A methionine, with its long, flexible, sulfur-bearing side chain, sits among the helices of our target, the bacterial lichenan-specific phosphotransferase enzyme IIA component. What should a nanobody offer to the surface around it?

The target sequence: MEELEMQIMNIIVNAGDCKNHAYEALKKAKEKKYEEAEKEMELAEDAIARAHDYQTAMIQKEASGEKVEFSVLFVHAQDHLMTTMSEKNLIQEIIELRKSINC

The starting nanobody: DVQLVESGGGLVQPGGSLRLSCAASESIASDAWMAWYRQGPGEQRELVAVIFGNGRTIYADSVKGRFTISRDNAKNMVYLLMSNLRPEDTAVYYCNRLGEGPWGQGTQVTVSS

Here is the predicted structure of the unmutated complex.
Amino acid sequence: MEELEMQIMNIIVNAGDCKNHAYEALKKAKEKKYEEAEKEMELAEDAIARAHDYQTAMIQKEASGEKVEFSVLFVHAQDHLMTTMSEKNLIQEIIELRKSINC
Amino acid sequence: DVQLVESGGGLVQPGGSLRLSCAASESIASDAWMAWYRQGPGEQRELVAVIFGNGRTIYADSVKGRFTISRDNAKNMVYLLMSNLRPEDTAVYYCNRLGEGPWGQGTQVTVSS
Repeated sequence: MEELEMQIMNIIVNAGDCKNHAYEALKKAKEKKYEEAEKEMELAEDAIARAHDYQTAMIQKEASGEKVEFSVLFVHAQDHLMTTMSEKNLIQEIIELRKSINC
Repeated sequence: DVQLVESGGGLVQPGGSLRLSCAASESIASDAWMAWYRQGPGEQRELVAVIFGNGRTIYADSVKGRFTISRDNAKNMVYLLMSNLRPEDTAVYYCNRLGEGPWGQGTQVTVSS
């Protein structure tokens, strides 16, 4: 039970890391530091990939016959992951727009 | 908005104990989820312990039974009591709200014989 909750927490943690890097990338893009913005977006991509790895690990436990208990906490972590991915994708588009406008 | 400052690290022998402190610059919401993380040399930051608003706690397997997270909302403090320390516990320790940044400077814990 506690091991499962730690995996759920790690989804939240890594999704949060993604969000932080994505917004830092946007800040860099506003300052016209596009190379730095790209580096931050790469870190955001790495973070969301880690969050997906924790999600995949839970799916694999269920497939192996281990009981995976549904909880409101898990649902919250999935919401956080999905909303963060949407924000990251929109921020990427905003950065590309700013680059095209400012050369 | 809330700044978090970690302290209490140092050099300790294996089997020793340390208490880390995390001071918040202003009141932490009583239902906020607080956590300790650590980052070893060349490693990614990993989650060590979580304390929920209701005082419930969870721990990484590597520290379960040796570390205790606690909070004192009246003092805007979060603590990590570390006992039976091992060389693999050597890391910079960070405190934050679960899943949030930015990160403070952390506090170095070094366990060596």

Every structure and outcome here is computed rather than measured, with each mutation judged by how a structure prediction model scores the interface. Each trial modifies the best design so far, called the reference, and is compared with it.

## Trial 1: Y59->D and L98->Y

The model cannot place the starting nanobody reliably, so its residues have no contacts to inspect. What happens with Y59->D in the binding loop CDR2 and L98->Y in CDR3?

Result: The pair is inferior by the score, and the starting design remains the reference. The placement is still uncertain, so contacts offer no explanation.

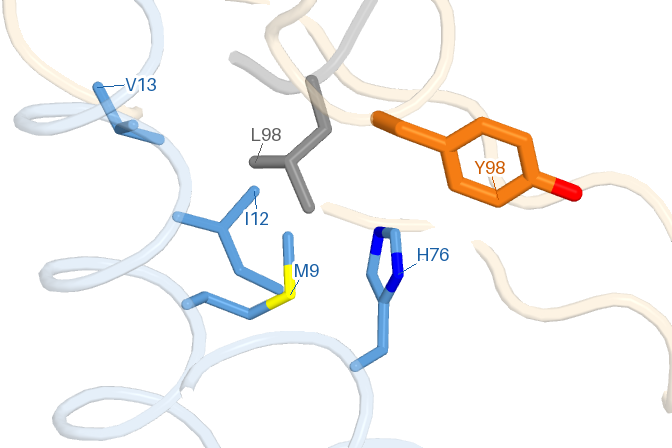
L98->Y is shown with target M9, I12, V13 and H76, with the old side chain gray, the new one orange and the target's residues blue. Here and below, any dashes link polar atoms that lie close in one sampled model; the discussion ignores those that don't recur across predictions.

## Trial 2: L98->I and G99->N

Again there are no old contacts to consult. How does the nanobody fare with two neighboring CDR3 mutations, L98->I and G99->N?

Result: It comes out far ahead in the prediction and becomes the reference. It now has a defined position, with I98 against target M9 and V13. N99 touches target I12 and G16 and hydrogen-bonds to H80 and the backbone of I12. Nonpolar packing beside directional bonds plausibly anchors the loop, though this trial cannot divide the credit.

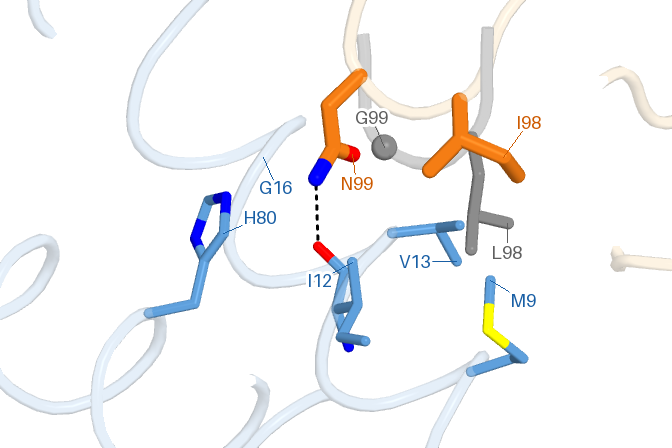
L98->I and G99->N are shown with target M9, I12, V13, G16 and H80.

## Trial 3: I58->N

In CDR2, I58 rests against target E2, E5 and M6. What does the polar amide of I58->N do there?

Result: It is predicted to impair binding severely, so I58 stays. The model no longer settles on a placement. Even glutamates have nonpolar stems, and these, with M6, probably suit a hydrocarbon partner.

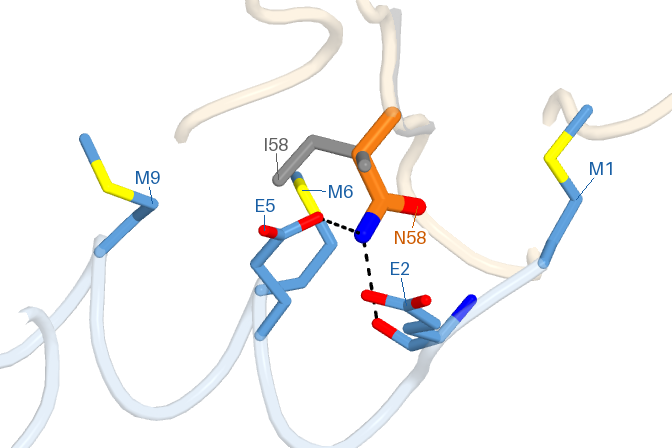
I58->N is shown with target M1, E2, E5, M6 and M9.

## Trial 4: Y59->R

Next door, the binder's Y59 makes a backbone hydrogen bond to target E2. What follows from Y59->R?

Result: Arginine is superior by the score and joins the reference. It keeps the backbone bond and adds a salt bridge to E2, which likely outweighs the loss of packing between binder K64 and that glutamate.

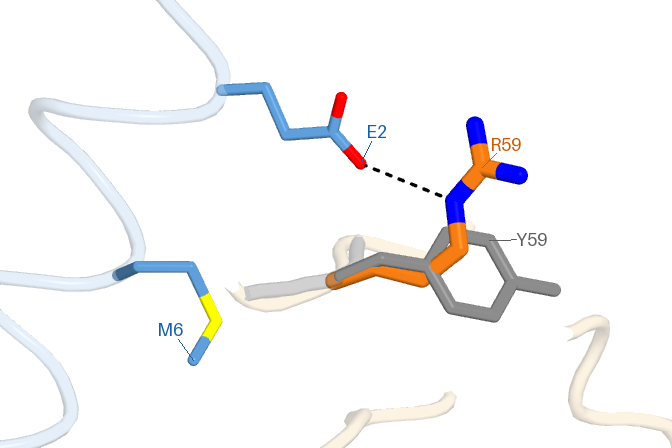
Y59->R is shown with target E2 and M6.

## Trial 5: N99->R and G101->L

The binder's N99 touches target I12 and G16 and bonds to H80 and the I12 backbone, while G101, also in CDR3, has no consistent partner. How do N99->R and G101->L compare?

Result: They come out behind, and neither is kept. R99 contacts I12 and still bonds to H80, but the backbone bond is gone, and L101 finds no lasting contact. The missing bond may matter, although either mutation could be responsible.

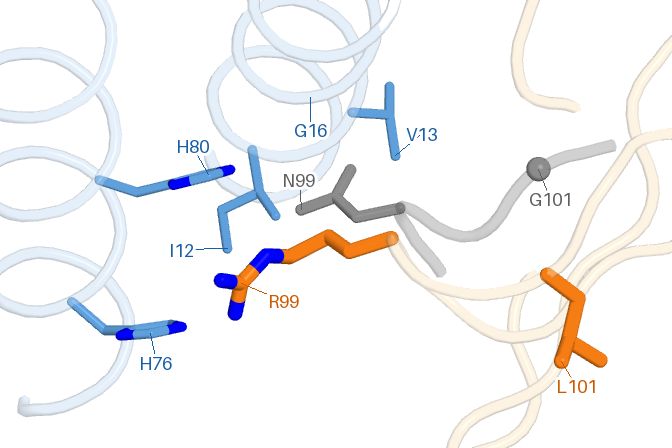
N99->R and G101->L are shown with target I12, V13, G16, H76 and H80.

## Trial 6: I58->M

Return to binder I58, lying against target E2, E5 and M6. What if I58->M makes this side chain longer and unbranched, but still nonpolar?

Result: Predicted binding is impaired, and the reference stands. M58 touches E5 and M6 but loses E2, while binder D61 gains contact with target E3. Isoleucine's shape seems to count along with its hydrophobicity.

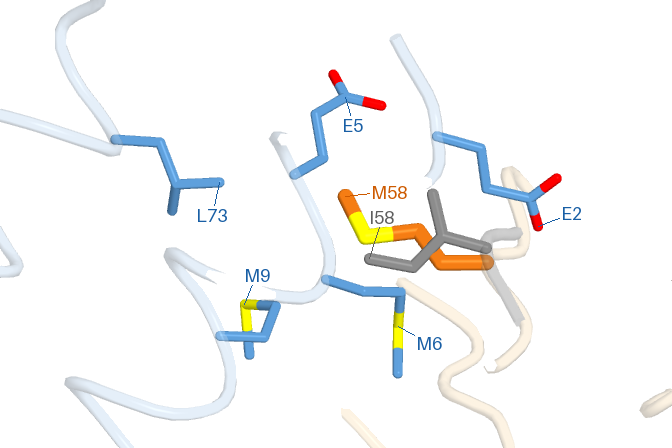
I58->M is shown with target E2, E5, M6, M9 and L73.

## Trial 7: G101->R

The binder's G101 has no side chain and no stable contact with the target. What does G101->R change?

Result: The mutation is predicted to improve binding and is carried forward. R101 forms a salt bridge with target D17 and lies against N20, probably helping by extending the interface along the helix. Elsewhere, binder W33 gains target H76, while binder Y37 loses target V13 and binder Q44 loses its hydrogen bond to target R50.

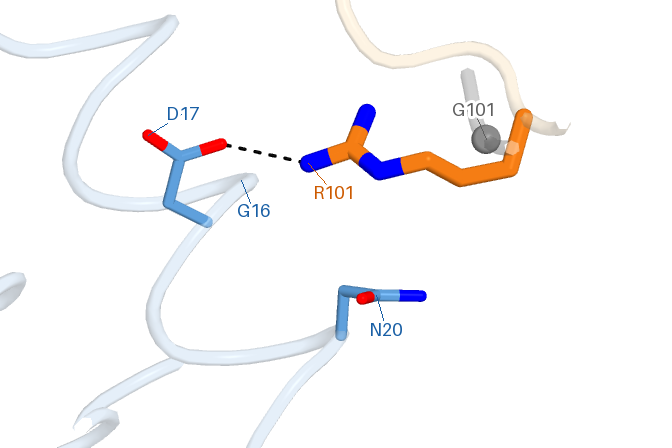
G101->R is shown with target G16, D17 and N20.

## Trial 8: F52->M

In CDR2, F52 leans on the target methionine M9. How does a flexible chain compare with an aromatic ring in F52->M?

Result: By the score it is inferior, so F52 stays. M52 loses M9 and only grazes target E5, and binder W33 parts from target H76. The broad, rigid ring probably gives M9 a better surface to rest on.

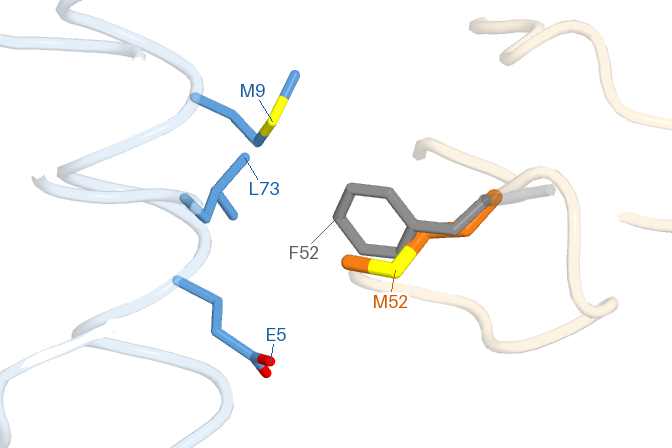
F52->M is shown with target E5, M9 and L73.

## Trial 9: N99->Q

In the current reference, binder N99 meets the target through its hydrogen bond to the I12 backbone. What happens when N99->Q moves the same amide one carbon farther out?

Result: Glutamine comes out behind in the prediction and is dropped. It touches target I12 and H80 and bonds to H80, but misses the backbone. Binder W33 and V50 also lose target H76 and M9, respectively. The backbone bond appears to need asparagine's shorter reach.

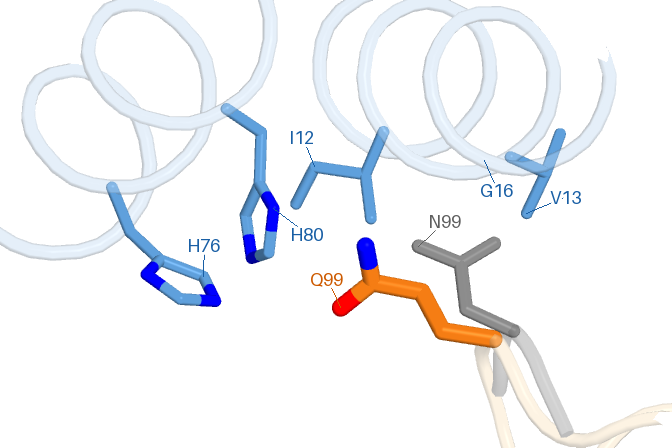
N99->Q is shown with target I12, V13, G16, H76 and H80.

## Trial 10: R101->Y

The binder's R101 pairs with target D17 and touches N20. Where does R101->Y, which exchanges the charge for a ring and a hydroxyl, leave the design?

Result: The two are about level by the score, and R101 is retained. Y101 lies against G16 and N20 and hydrogen-bonds to D17 and to the backbone of G16 and D17. Binder Y37 also regains target V13. These contacts apparently compensate for the salt bridge.

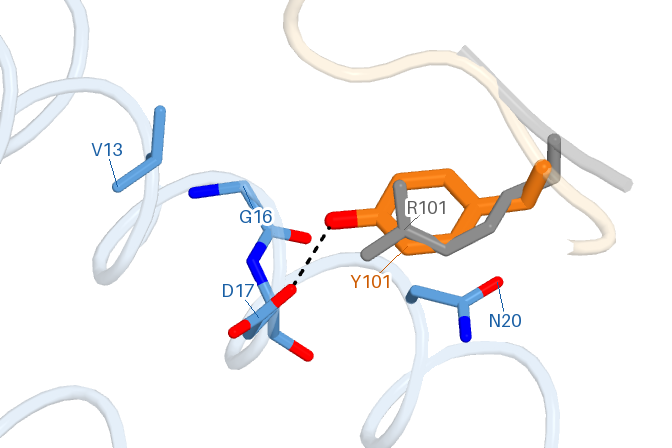
R101->Y is shown with target V13, G16, D17 and N20.

## Trial 11: N99->F

The binder's N99 bonds to the backbone of target I12, itself a nonpolar residue. What does a hydrophobic ring do here, through N99->F?

Result: The variant is far inferior by the score and is set aside. F99 presses against target I12 and H80, but its ring cannot supply the hydrogen bond. Binder W33 loses target H76, I98 loses target V13, and R101 loses its salt bridge to target D17, suggesting that the bulk disturbs the wider interface.

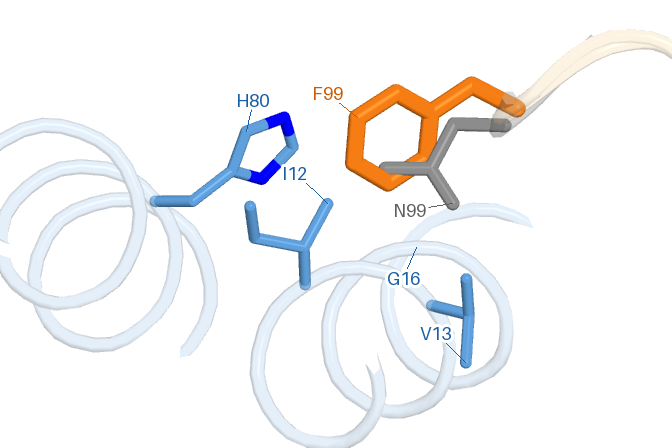
N99->F is shown with target I12, V13, G16 and H80.

## Trial 12: I58->H and R59->Y

Binder I58 covers target E2, E5 and M6, and R59 holds E2 by a backbone bond and a salt bridge. What comes of combining I58->H with R59->Y?

Result: The pair falls far behind in the prediction and is discarded. No reliable placement remains. Tyrosine undoes the gain of trial 4, and histidine may suit position 58 poorly, as polar asparagine does, but their shares cannot be separated.

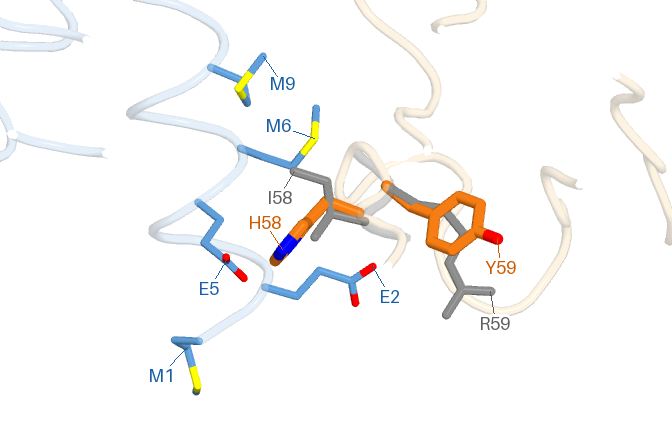
I58->H and R59->Y are shown with target M1, E2, E5, M6 and M9, with the variant laid onto the earlier design's pose.

## Trial 13: R56->H

In CDR2, R56 forms a salt bridge with target E5. How does R56->H, shorter and usually uncharged, compare?

Result: Predicted binding is essentially unchanged, and the reference keeps R56. H56 hydrogen-bonds to E5 and rests against it, so a polar partner seems able to stand in for a charged one.

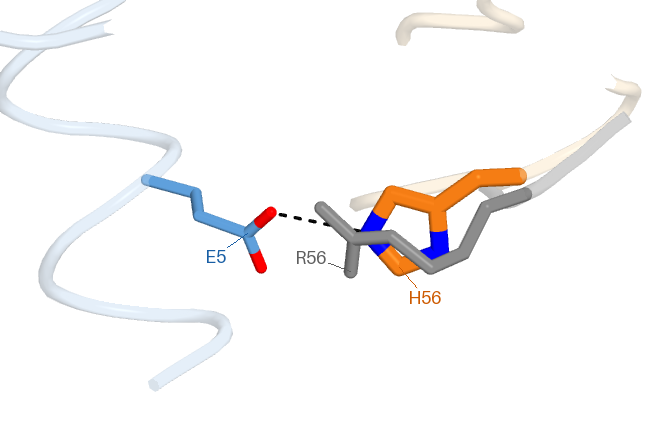
R56->H is shown with target E5.

## Trial 14: I98->L

The binder's I98 sits against target M9 and V13. What happens when I98->L restores the starting residue, an isomer that branches one carbon farther from the backbone?

Result: Leucine is predicted to impair binding greatly, so I98 stays. L98 touches target M9 and I12. Binder N99 loses its bond to the I12 backbone and W33 loses target H76, although binder Y37 and Q44 regain target V13 and R50, respectively. This isolates the importance of one mutation from trial 2, and suggests that the shape at 98 helps position its neighbor.

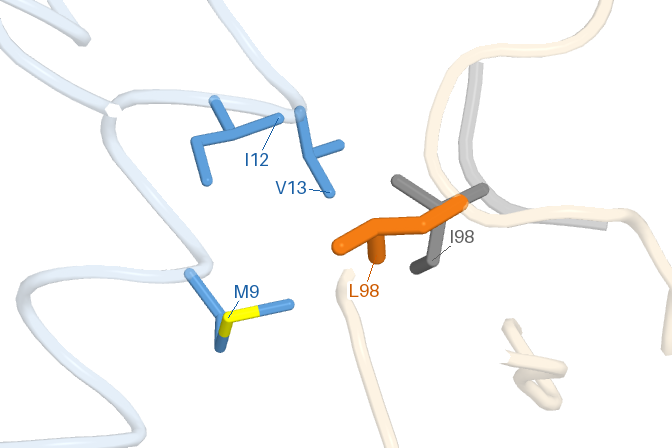
I98->L is shown with target M9, I12 and V13.

## Trial 15: I98->V

Consider binder I98 again, on target M9 and V13. What does I98->V do by removing a carbon while keeping the branch next to the backbone?

Result: Valine comes out roughly even, and the reference is unchanged. V98 keeps M9 but no longer reaches V13. Losing V13 is therefore unlikely to explain leucine's result alone. Branching at the beta carbon, which valine and isoleucine share, is the likelier requirement.

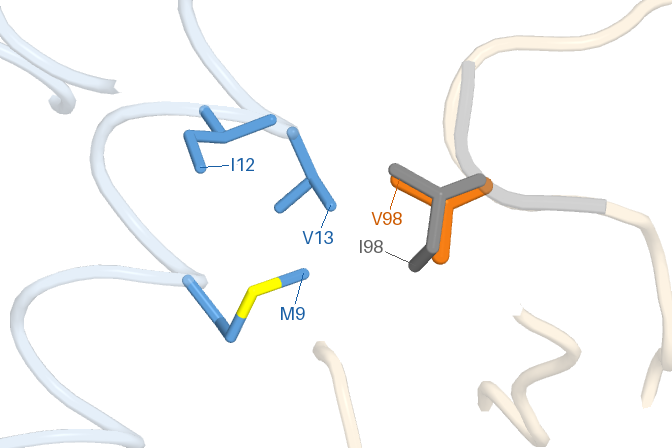
I98->V is shown with target M9, I12 and V13.

## Trial 16: W33->H and N99->Q

In CDR1, W33 spans target M9, L73 and H76, while binder N99 bonds to the backbone of target I12. How do W33->H and N99->Q fare together?

Result: They are inferior by a wide margin in the score, and neither is adopted. H33 makes no persistent contact, and Q99 trades the backbone bond for a bond to H76 and packing against target I12 and H80. Since N99->Q alone costs less, losing the large tryptophan ring probably adds to the damage.

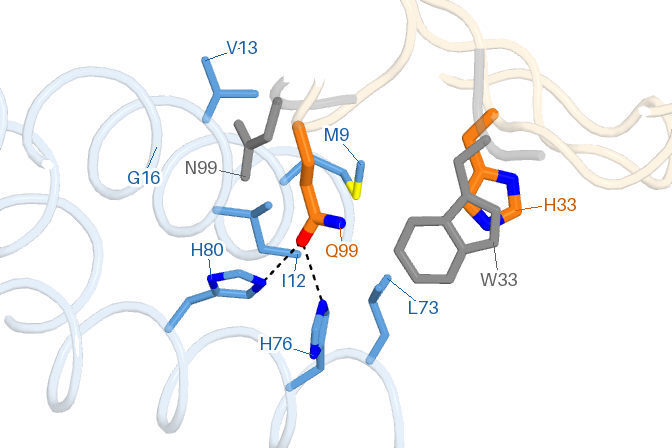
W33->H and N99->Q are shown with target M9, I12, V13, G16, L73, H76 and H80.

## Trial 17: R56->F and R59->Y

Binder R56 and R59 form salt bridges with target E5 and E2, respectively. What if both become aromatic, through R56->F and R59->Y?

Result: The prediction puts this variant far behind, and both arginines stay. F56 lies against E5, while Y59 only brushes target E2 and M6. Binder F52 shifts from target M9 to L73, and I58 loses E2. Removing both charged partners from this acidic patch is a likely cause, though the effect of F56 alone is untested.

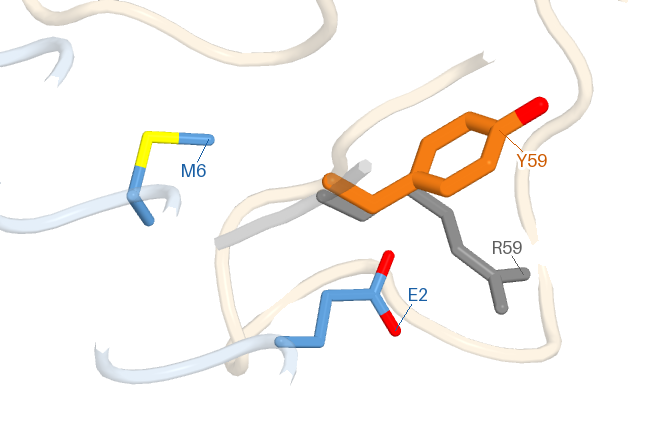
R59->Y is shown with target E2 and M6.

## The design and its interface

The best design overall is that of trial 7, carrying Y59->R, L98->I, G99->N and G101->R: DVQLVESGGGLVQPGGSLRLSCAASESIASDAWMAWYRQGPGEQRELVAVIFGNGRTIRADSVKGRFTISRDNAKNMVYLLMSNLRPEDTAVYYCNRINERPWGQGTQVTVSS

It comes out far ahead of the start in the prediction, and its interface is modelled with moderate confidence.

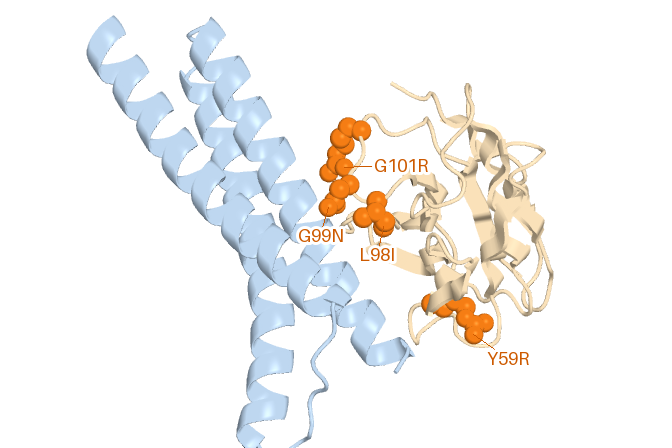
The whole final complex is shown with the target pale blue, the binder pale orange and the side chains that differ from the start as orange spheres.

So what does this target want from a binder? The predictions favor a nonpolar cluster around target M9, supplied by binder W33, L47, V50, F52 and I98. Within it, they prefer large aromatic rings at 33 and 52 and a beta-branched side chain, isoleucine or valine, at 98. Beside the cluster, they favor isoleucine at 58 against target E2, E5 and M6, and asparagine at 99 to bond with the backbone of target I12.

At the acidic ends of the site, the predictions favor charged or hydrogen-bonding partners: arginine at 59 for target E2, which binder K64 also pairs with, arginine or histidine at 56 for target E5, and arginine or tyrosine at 101 for target D17. They argue against leucine at 98, longer or bulkier residues at 99, polar residues at 58, methionine at 52 or 58, and replacing both CDR2 arginines with uncharged aromatic rings.